The starting design is an antibody Fv that sits across several strands and loops of its target, a nuclear transport factor 2 family protein from Enterobacterales.

Target: MNQSLAIPVKNFITATNNHDTKAYLAQFTSDAEITDWGHHYQGAKGLLDWNTTDNIGVNATMKVISVNAIERDGLSGQAVQINVKSDKFNGCGLIQFYLEGNLIRRIVIEP

Starting design: VH: QVQLQESGPGLVKPSQTLSLTCSFSGFSFSKDKVRIGWIRQPSGKGLEWLAYIFSDGTTYYNPSLKSRLTISKDTSKNQVSLKITSVTAADTAVYFCARDTRFGIDYWGQGTLVTVSS VL: DIQMTQSTSSLSASVGDRVTITCRASQRINNNVAWYQQKPGKAVKLLIYYTSNLESGVPSRFSGSGSGTDYTLTISSLQQEDFATYFCQQSTYESSTFGQGTKLEIK

The predicted pose of the binder on its target:
Amino acid sequence: MNQSLAIPVKNFITATNNHDTKAYLAQFTSDAEITDWGHHYQGAKGLLDWNTTDNIGVNATMKVISVNAIERDGLSGQAVQINVKSDKFNGCGLIQFYLEGNLIRRIVIEP
Amino acid sequence: QVQLQESGPGLVKPSQTLSLTCSFSGFSFSKDKVRIGWIRQPSGKGLEWLAYIFSDGTTYYNPSLKSRLTISKDTSKNQVSLKITSVTAADTAVYFCARDTRFGIDYWGQGTLVTVSS
Amino acid sequence: DIQMTQSTSSLSASVGDRVTITCRASQRINNNVAWYQQKPGKAVKLLIYYTSNLESGVPSRFSGSGSGTDYTLTISSLQQEDFATYFCQQSTYESSTFGQGTKLEIK
Repeated sequence: MNQSLAIPVKNFITATNNHDTKAYLAQFTSDAEITDWGHHYQGAKGLLDWNTTDNIGVNATMKVISVNAIERDGLSGQAVQINVKSDKFNGCGLIQFYLEGNLIRRIVIEP
Repeated sequence: QVQLQESGPGLVKPSQTLSLTCSFSGFSFSKDKVRIGWIRQPSGKGLEWLAYIFSDGTTYYNPSLKSRLTISKDTSKNQVSLKITSVTAADTAVYFCARDTRFGIDYWGQGTLVTVSS
Repeated sequence: DIQMTQSTSSLSASVGDRVTITCRASQRINNNVAWYQQKPGKAVKLLIYYTSNLESGVPSRFSGSGSGTDYTLTISSLQQEDFATYFCQQSTYESSTFGQGTKLEIK
């Protein structure tokens, strides 16, 4: 059952599925970061690097399985369980989105 | 080609500190999306996870053992180390170093036997 | 903590048999289940990750399935080289738990 996705999270998934890098980048704050298994991607360059090696650049598509509210370090967000298909990885994953206003401030990817 | 190799003392007396080193090659701990873990197996028994360390230095420990465990890294030497304090006969096992990814543990060391002699 | 239980510690089978090994989680998990093969004198080998994804170089006779609490490894037609001990594993960012193993022996 899908809970309502926050707008920037929904747009992130849509941009990924449409392979639209410009729309993908538009969903983040200027100082946003991604942490993926202890590897940190900071700012616009980091977001592009991750997108190239792990997301649109490997033809990822995402199907939402479940959505749960989360909070960490004073930021509210959503933990989204996603079924991913790509050149690099196929299967379920959990992506935590931490928000600042209507933009993504932080993504954390855990097993 | 990815390789991991454990080195350890072979024999340790009770109450001493067991120190293990994992030397690895064929990948970049700082650039690849991996964590290094230690796993042990007592003779004829199952696998027990001990600790993980990520490239940013974040560590996690098996809760039942965490007061005795310290995992650390030396990125310049491509090494990860594990210390276990106050060892007993229950710590006798084969100790494995493992490269874990979000796609499972794709490379294991051959293991090193540590015997705690009482 | 999540416990992984392999209720069968030993299983006898013949070459050509279909073999199923089961692993049960103590609570529902997010399908991050891997399966490993262990033989004496050899490095532990990853077979299956994220429940059903076959690791590169692993023969297609191996498959995995499951959801919630119940996960299985299947060998569709057992070969001589498949006699080994098989472990399931559940992992999180912060921890990992193995099943106790199932030894597959020649009948």

Numbering is sequential along each chain, and binder residues are marked heavy or light. Heavy Arg35, Phe54 and Arg102 gather with light Tyr93 around target Trp37. Heavy Lys33 forms a salt bridge with target Asp54, while heavy Arg102 pairs with both target Asp36 and Asp54. All structures and outcomes here are computed predictions, and real binding may differ.

## Variant 1

The changes are heavy p.Val34Leu and light p.Glu94Gly. The valine grazes target Trp37, and the glutamate has no stable contact. According to the prediction, the pair makes the binder far better at holding the target, and this variant becomes the incumbent, the design on which further changes are made.

Heavy Leu34 still only grazes the tryptophan, but light Gly94 forms a backbone-to-backbone hydrogen bond with target Pro111. Heavy Arg35 also meets that proline, and heavy Tyr60 bonds to target Glu110, while light Tyr93 loses its packing against both. Glycine may free the loop and remove repulsion near the target's acidic end, though neither change is tested alone.

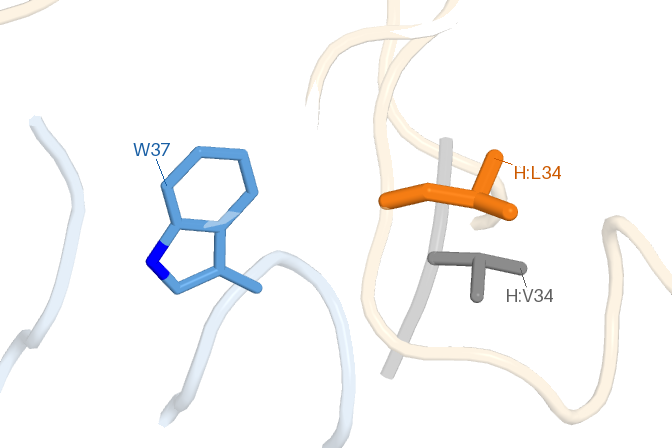
Heavy p.Val34Leu beside target Trp37, with the old side chain gray, the new one orange and the target blue. These views use one predicted model apiece and draw its polar contacts as dashes; the discussion ignores those that don't recur across predictions.

## Variant 2

Heavy p.Tyr60Arg replaces the tyrosine bonded to target Glu110, and heavy p.Arg102Ser replaces the arginine touching target Asp36, Trp37 and Phe89. Together they strongly disfavor predicted binding. No reliable pose emerges, but losing a hydrogen bond and a salt bridge is a plausible cause.

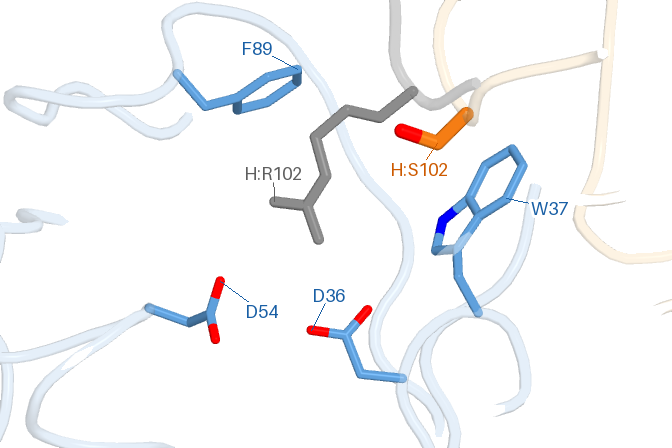
Heavy p.Arg102Ser overlaid on the incumbent's pose, with target Asp36, Trp37 and Phe89.

## Variant 3

Heavy p.Phe54Asn removes a ring lying against target Trp37 and Gly38, and heavy p.Phe103Met removes one against target Phe89. Following these changes, the binder is predicted to bind much more weakly. Its placement is uncertain; lost aromatic packing at either site could be responsible.

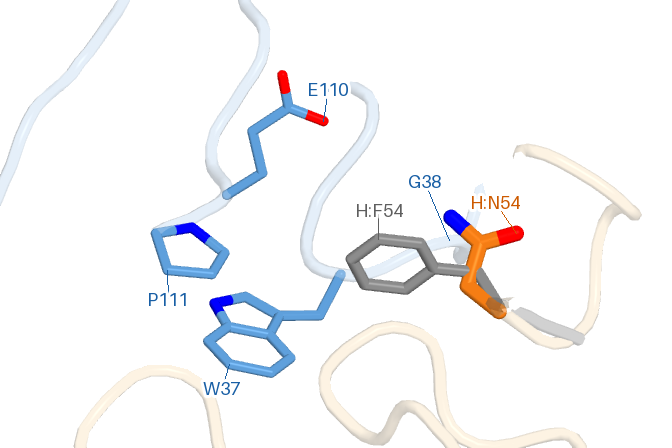
Heavy p.Phe54Asn overlaid on the incumbent's pose, with target Trp37 and Gly38.

## Variant 4

Heavy p.Asp56Gly and p.Tyr60Pro replace the hydrogen-bond partners of target His40 and Glu110, respectively. They are expected to weaken binding greatly. The glycine only skims target Trp37 through His39, and the proline makes no lasting contact. Besides removing both bonds, these residues may reshape the loop.

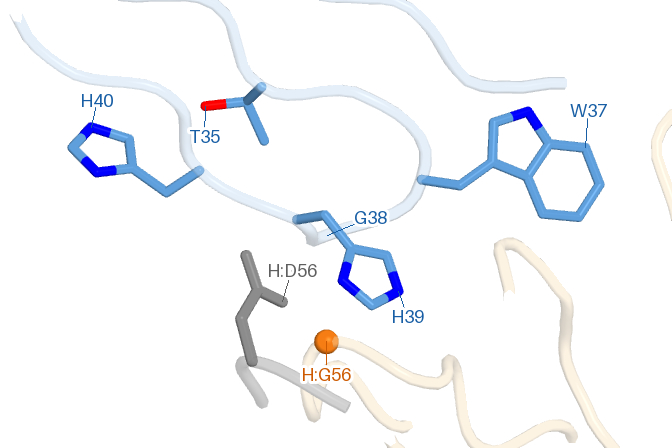
Heavy p.Asp56Gly with target Trp37 through His40.

## Variant 5

Heavy p.Phe54Leu alters the ring against target Trp37 and Gly38, and heavy p.Asp56His alters the partner of target His40. The prediction has this binder holding the target less well. The leucine keeps only target Trp37, while the histidine bonds to the backbone of target Gly38. That probably fails to offset hydrogen bonds lost to target His40, Glu110 and Pro111.

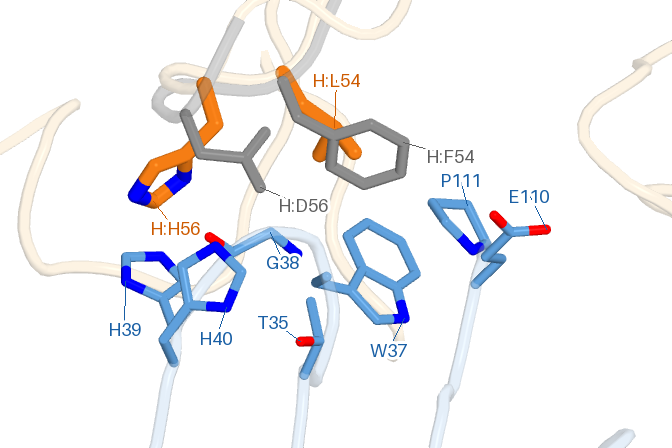
Heavy p.Phe54Leu and p.Asp56His with target Trp37 through His40.

## Variant 6

Heavy p.Asp32Glu lengthens a residue whose backbone bonds to target His39. Its influence on predicted binding is about neutral, and the incumbent stays. The bond persists, presumably because it does not depend on side-chain length, and heavy Tyr60 gains one to target Arg72.

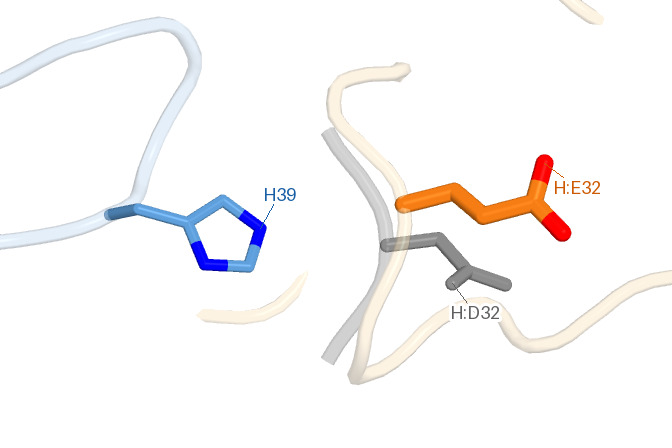
Heavy p.Asp32Glu with target His39.

## Variant 7

Heavy p.Lys33Trp replaces a lysine that forms salt bridges with target Asp36 and Asp54 and a hydrogen bond with target Tyr41. After this change, computed binding is far weaker. There is no dependable pose, but a bulky neutral ring likely suits this acidic patch poorly.

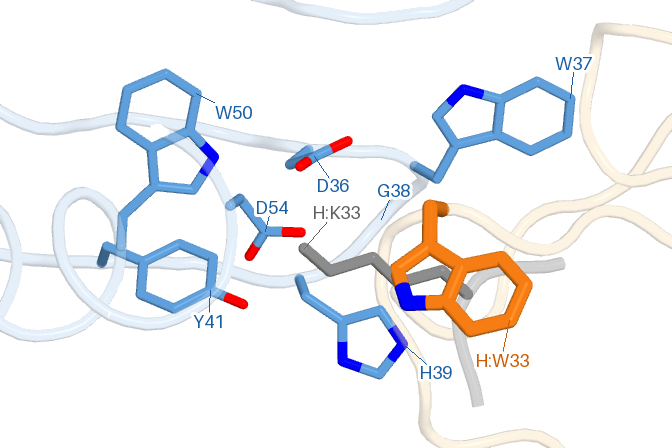
Heavy p.Lys33Trp overlaid on the incumbent's pose, with target Asp36, Tyr41 and Asp54.

## Variant 8

Light p.Asn30Asp puts a charge on a residue that brushes target Gln81. It is expected to weaken binding sharply. The aspartate makes only glancing contact with target Gln81 and Leu94. An unpaired charge beside this partly hydrophobic surface may be costly.

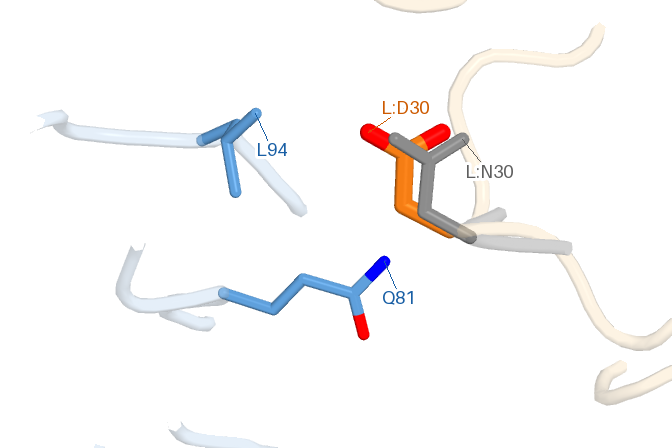
Light p.Asn30Asp with target Gln81 and Leu94.

## Variant 9

Light p.Ser91Phe enlarges a residue just within reach of target Pro111. The change heavily disfavors modelled binding. The pose is unresolved, and the ring may simply be too large for the space.

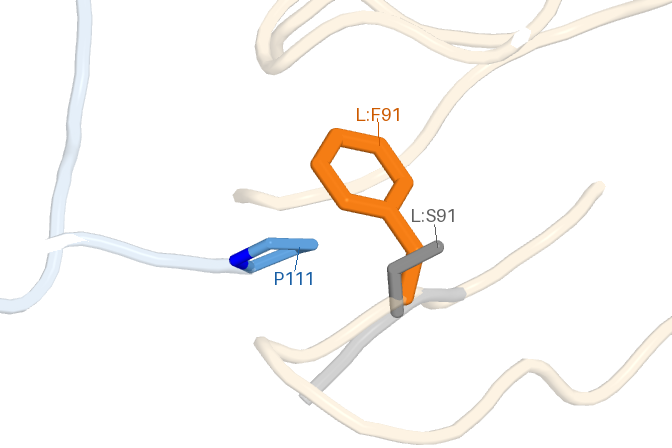
Light p.Ser91Phe overlaid on the incumbent's pose, with target Pro111.

## Variant 10

Heavy p.Asp100Asn neutralizes a residue in marginal contact with target Trp37. With it, the binder is predicted to bind far more weakly. The asparagine stays marginal, and heavy Lys33 loses its packing against that tryptophan. These contacts do not explain so large an effect.

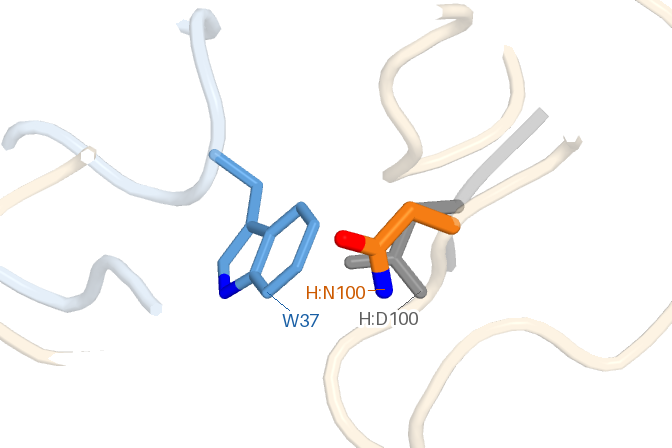
Heavy p.Asp100Asn with target Trp37.

## Variant 11

Heavy p.Asp56Asn turns the acid touching target Gly38 and His40 into an amide. This is expected to weaken binding greatly. No trustworthy pose results. Since the shape hardly changes, the bond to target His40 may depend on the carboxylate.

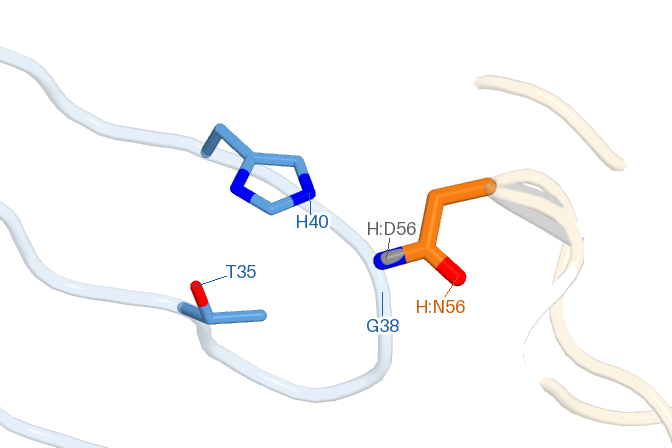
Heavy p.Asp56Asn overlaid on the incumbent's pose, with target Gly38 and His40.

## Variant 12

Heavy p.Lys33Tyr and p.Arg102Trp put aromatics in place of both salt-bridge partners of target Asp36. According to the prediction, the binder becomes far worse at holding the target. Its position is unclear, and the rings probably cannot stand in for positive charge.

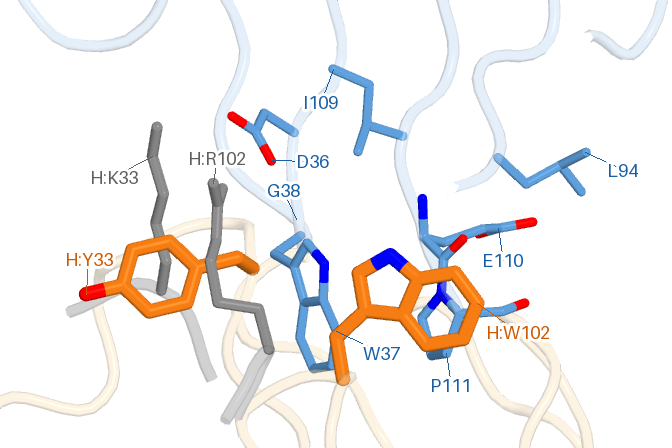
Heavy p.Lys33Tyr and p.Arg102Trp overlaid on the incumbent's pose, with target Asp36 and Trp37.

## Variant 13

Heavy p.Asp32Glu, at the backbone contact with target His39, is paired with heavy p.Ile36Val, at a site without stable target contact. Their predicted influence is roughly neutral, and neither is kept. The backbone bond survives, heavy Tyr60 again reaches target Arg72, and the valine still has no partner, which may explain the tolerance.

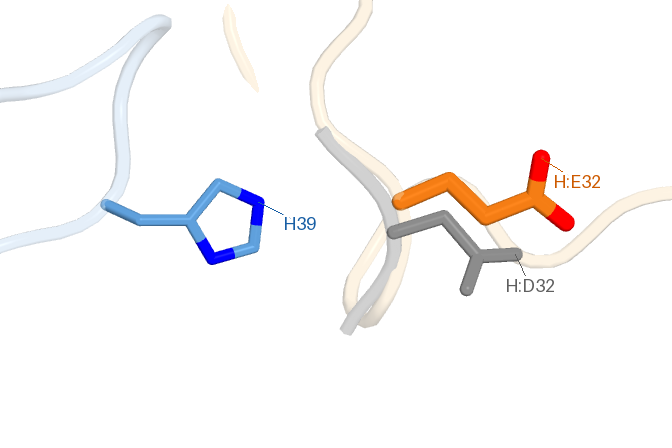
Heavy p.Asp32Glu beside target His39.

## Variant 14

Heavy p.Arg102Glu reverses the charge facing target Asp36, and light p.Tyr50Asn removes a ring covering target Phe89, Cys92 and Gly93. Following these changes, modelled binding is much weaker. The binder cannot be placed reliably; repulsion and lost packing may both contribute.

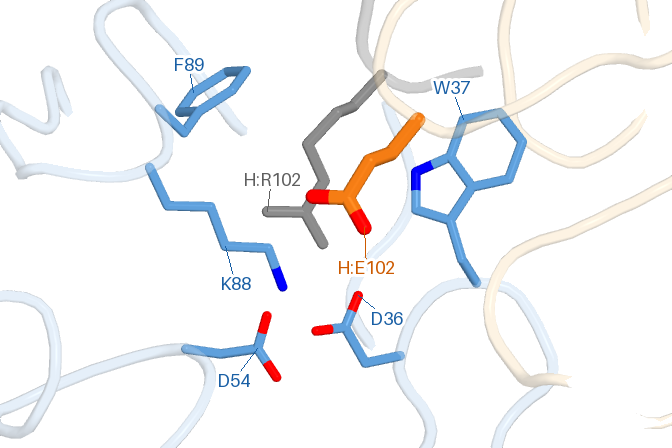
Heavy p.Arg102Glu with target Asp36, Trp37, Asp54 and Phe89.

## Variant 15

Light p.Asn30Phe puts a ring where the asparagine brushes target Gln81. It is expected to improve binding, and this variant becomes the incumbent.

The phenylalanine rests against target Asn68, Gln81 and Leu94, and its backbone bonds to that glutamine. Light Tyr93 gains packing with target Ile70 and light Ser91 with target Pro111, while heavy Tyr60 bonds to target Arg72. The large uncharged ring likely covers strand surface that asparagine and aspartate leave exposed.

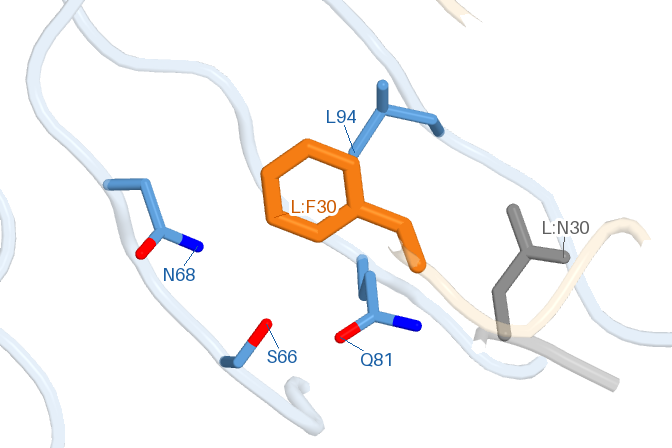
Light p.Asn30Phe with target Asn68, Gln81 and Leu94.

## Variant 16

Heavy p.Phe54Trp enlarges the ring against target Trp37 and Gly38. The prediction makes this binder far worse at holding the target. The new ring keeps both contacts and adds target Glu110 and Pro111, but heavy Arg35 loses its packing against target Trp37. The extra bulk may disturb its neighbors.

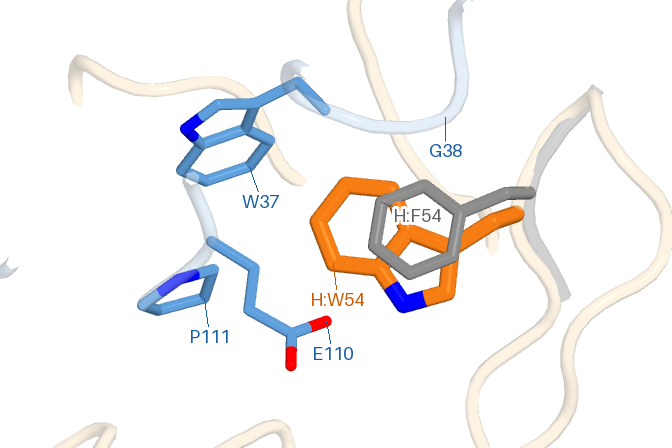
Heavy p.Phe54Trp with target Trp37, Gly38, Glu110 and Pro111.

## Variant 17

Light p.Phe30Leu replaces the ring on target Asn68, Gln81 and Leu94, and light p.Tyr50Leu the ring on target Cys92 and Gly93. The pair strongly disfavors predicted binding. Light Leu30 now meets target Ile70, Ala79 and Leu94, while light Leu50 keeps the tyrosine's partners and adds target Gln81. The heavy chain loses hydrogen bonds to target His39 and His40, suggesting that the whole binder shifts.

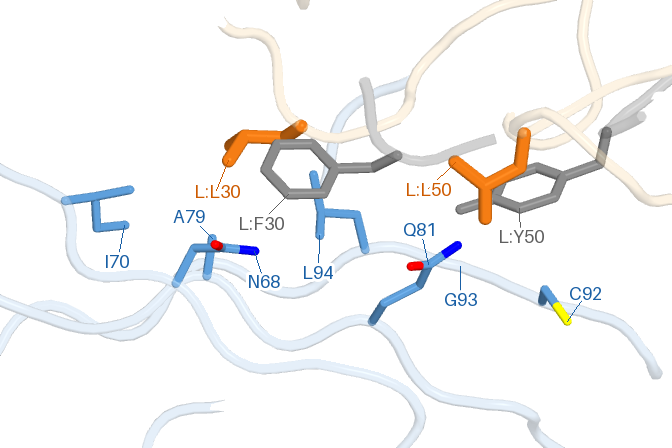
Light p.Phe30Leu and p.Tyr50Leu with target Ile70, Gln81, Cys92 and Leu94.

## Variant 18

Light p.Tyr93Leu and p.Gly94Lys alter residues whose backbones bond to target Pro111; the tyrosine also lies against target Ile70, Ala79, Leu94 and Gln96. Afterward, the binder is predicted to bind far more weakly. No clear pose emerges, perhaps because the loop loses ring packing, glycine's flexibility or both.

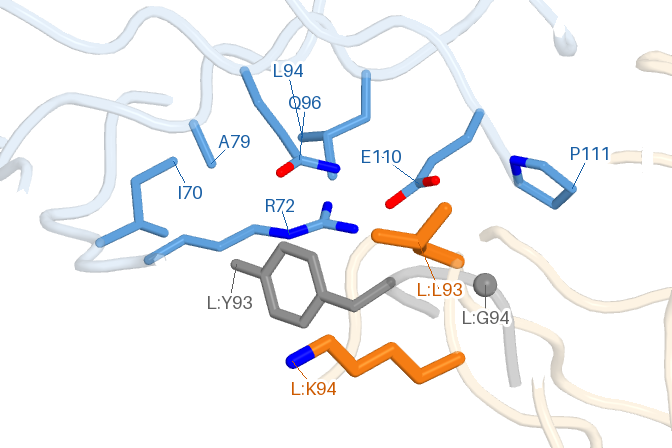
Light p.Tyr93Leu and p.Gly94Lys overlaid on the incumbent's pose, with target Ile70, Leu94 and Pro111.

## Final design

The best design carries heavy p.Val34Leu, light p.Glu94Gly and light p.Asn30Phe. It has a confidently modelled interface and is predicted to bind far better than the start.

Final sequence: VH: QVQLQESGPGLVKPSQTLSLTCSFSGFSFSKDKLRIGWIRQPSGKGLEWLAYIFSDGTTYYNPSLKSRLTISKDTSKNQVSLKITSVTAADTAVYFCARDTRFGIDYWGQGTLVTVSS VL: DIQMTQSTSSLSASVGDRVTITCRASQRIFNNVAWYQQKPGKAVKLLIYYTSNLESGVPSRFSGSGSGTDYTLTISSLQQEDFATYFCQQSTYGSSTFGQGTKLEIK

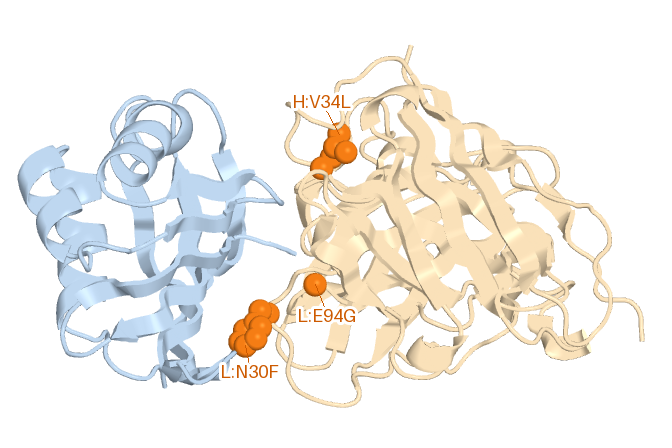
The final complex, with the target pale blue, the binder pale orange and the changed side chains as orange spheres.

## What this target wants

On the heavy chain, the predictions favor positive Lys33 and Arg102 at the acidic patch of target Asp36 and Asp54. They also favor a phenylalanine-sized ring at heavy 54 against target Trp37, and aspartate at heavy 56 for target His40. On the light chain, they favor phenylalanine at position 30, over target Gln81 and Leu94.

Combined changes give less direct support to aromatic heavy Tyr60 and Phe103, aromatic light Tyr50 and Tyr93, and flexible light Gly94 beside target Pro111.

Conservative changes at heavy 32 and 36 appear tolerated. The predictions disfavor removing the charges at heavy 33, 56, 100 or 102, placing aspartate at light 30, and adding bulk at heavy 54 or light 91.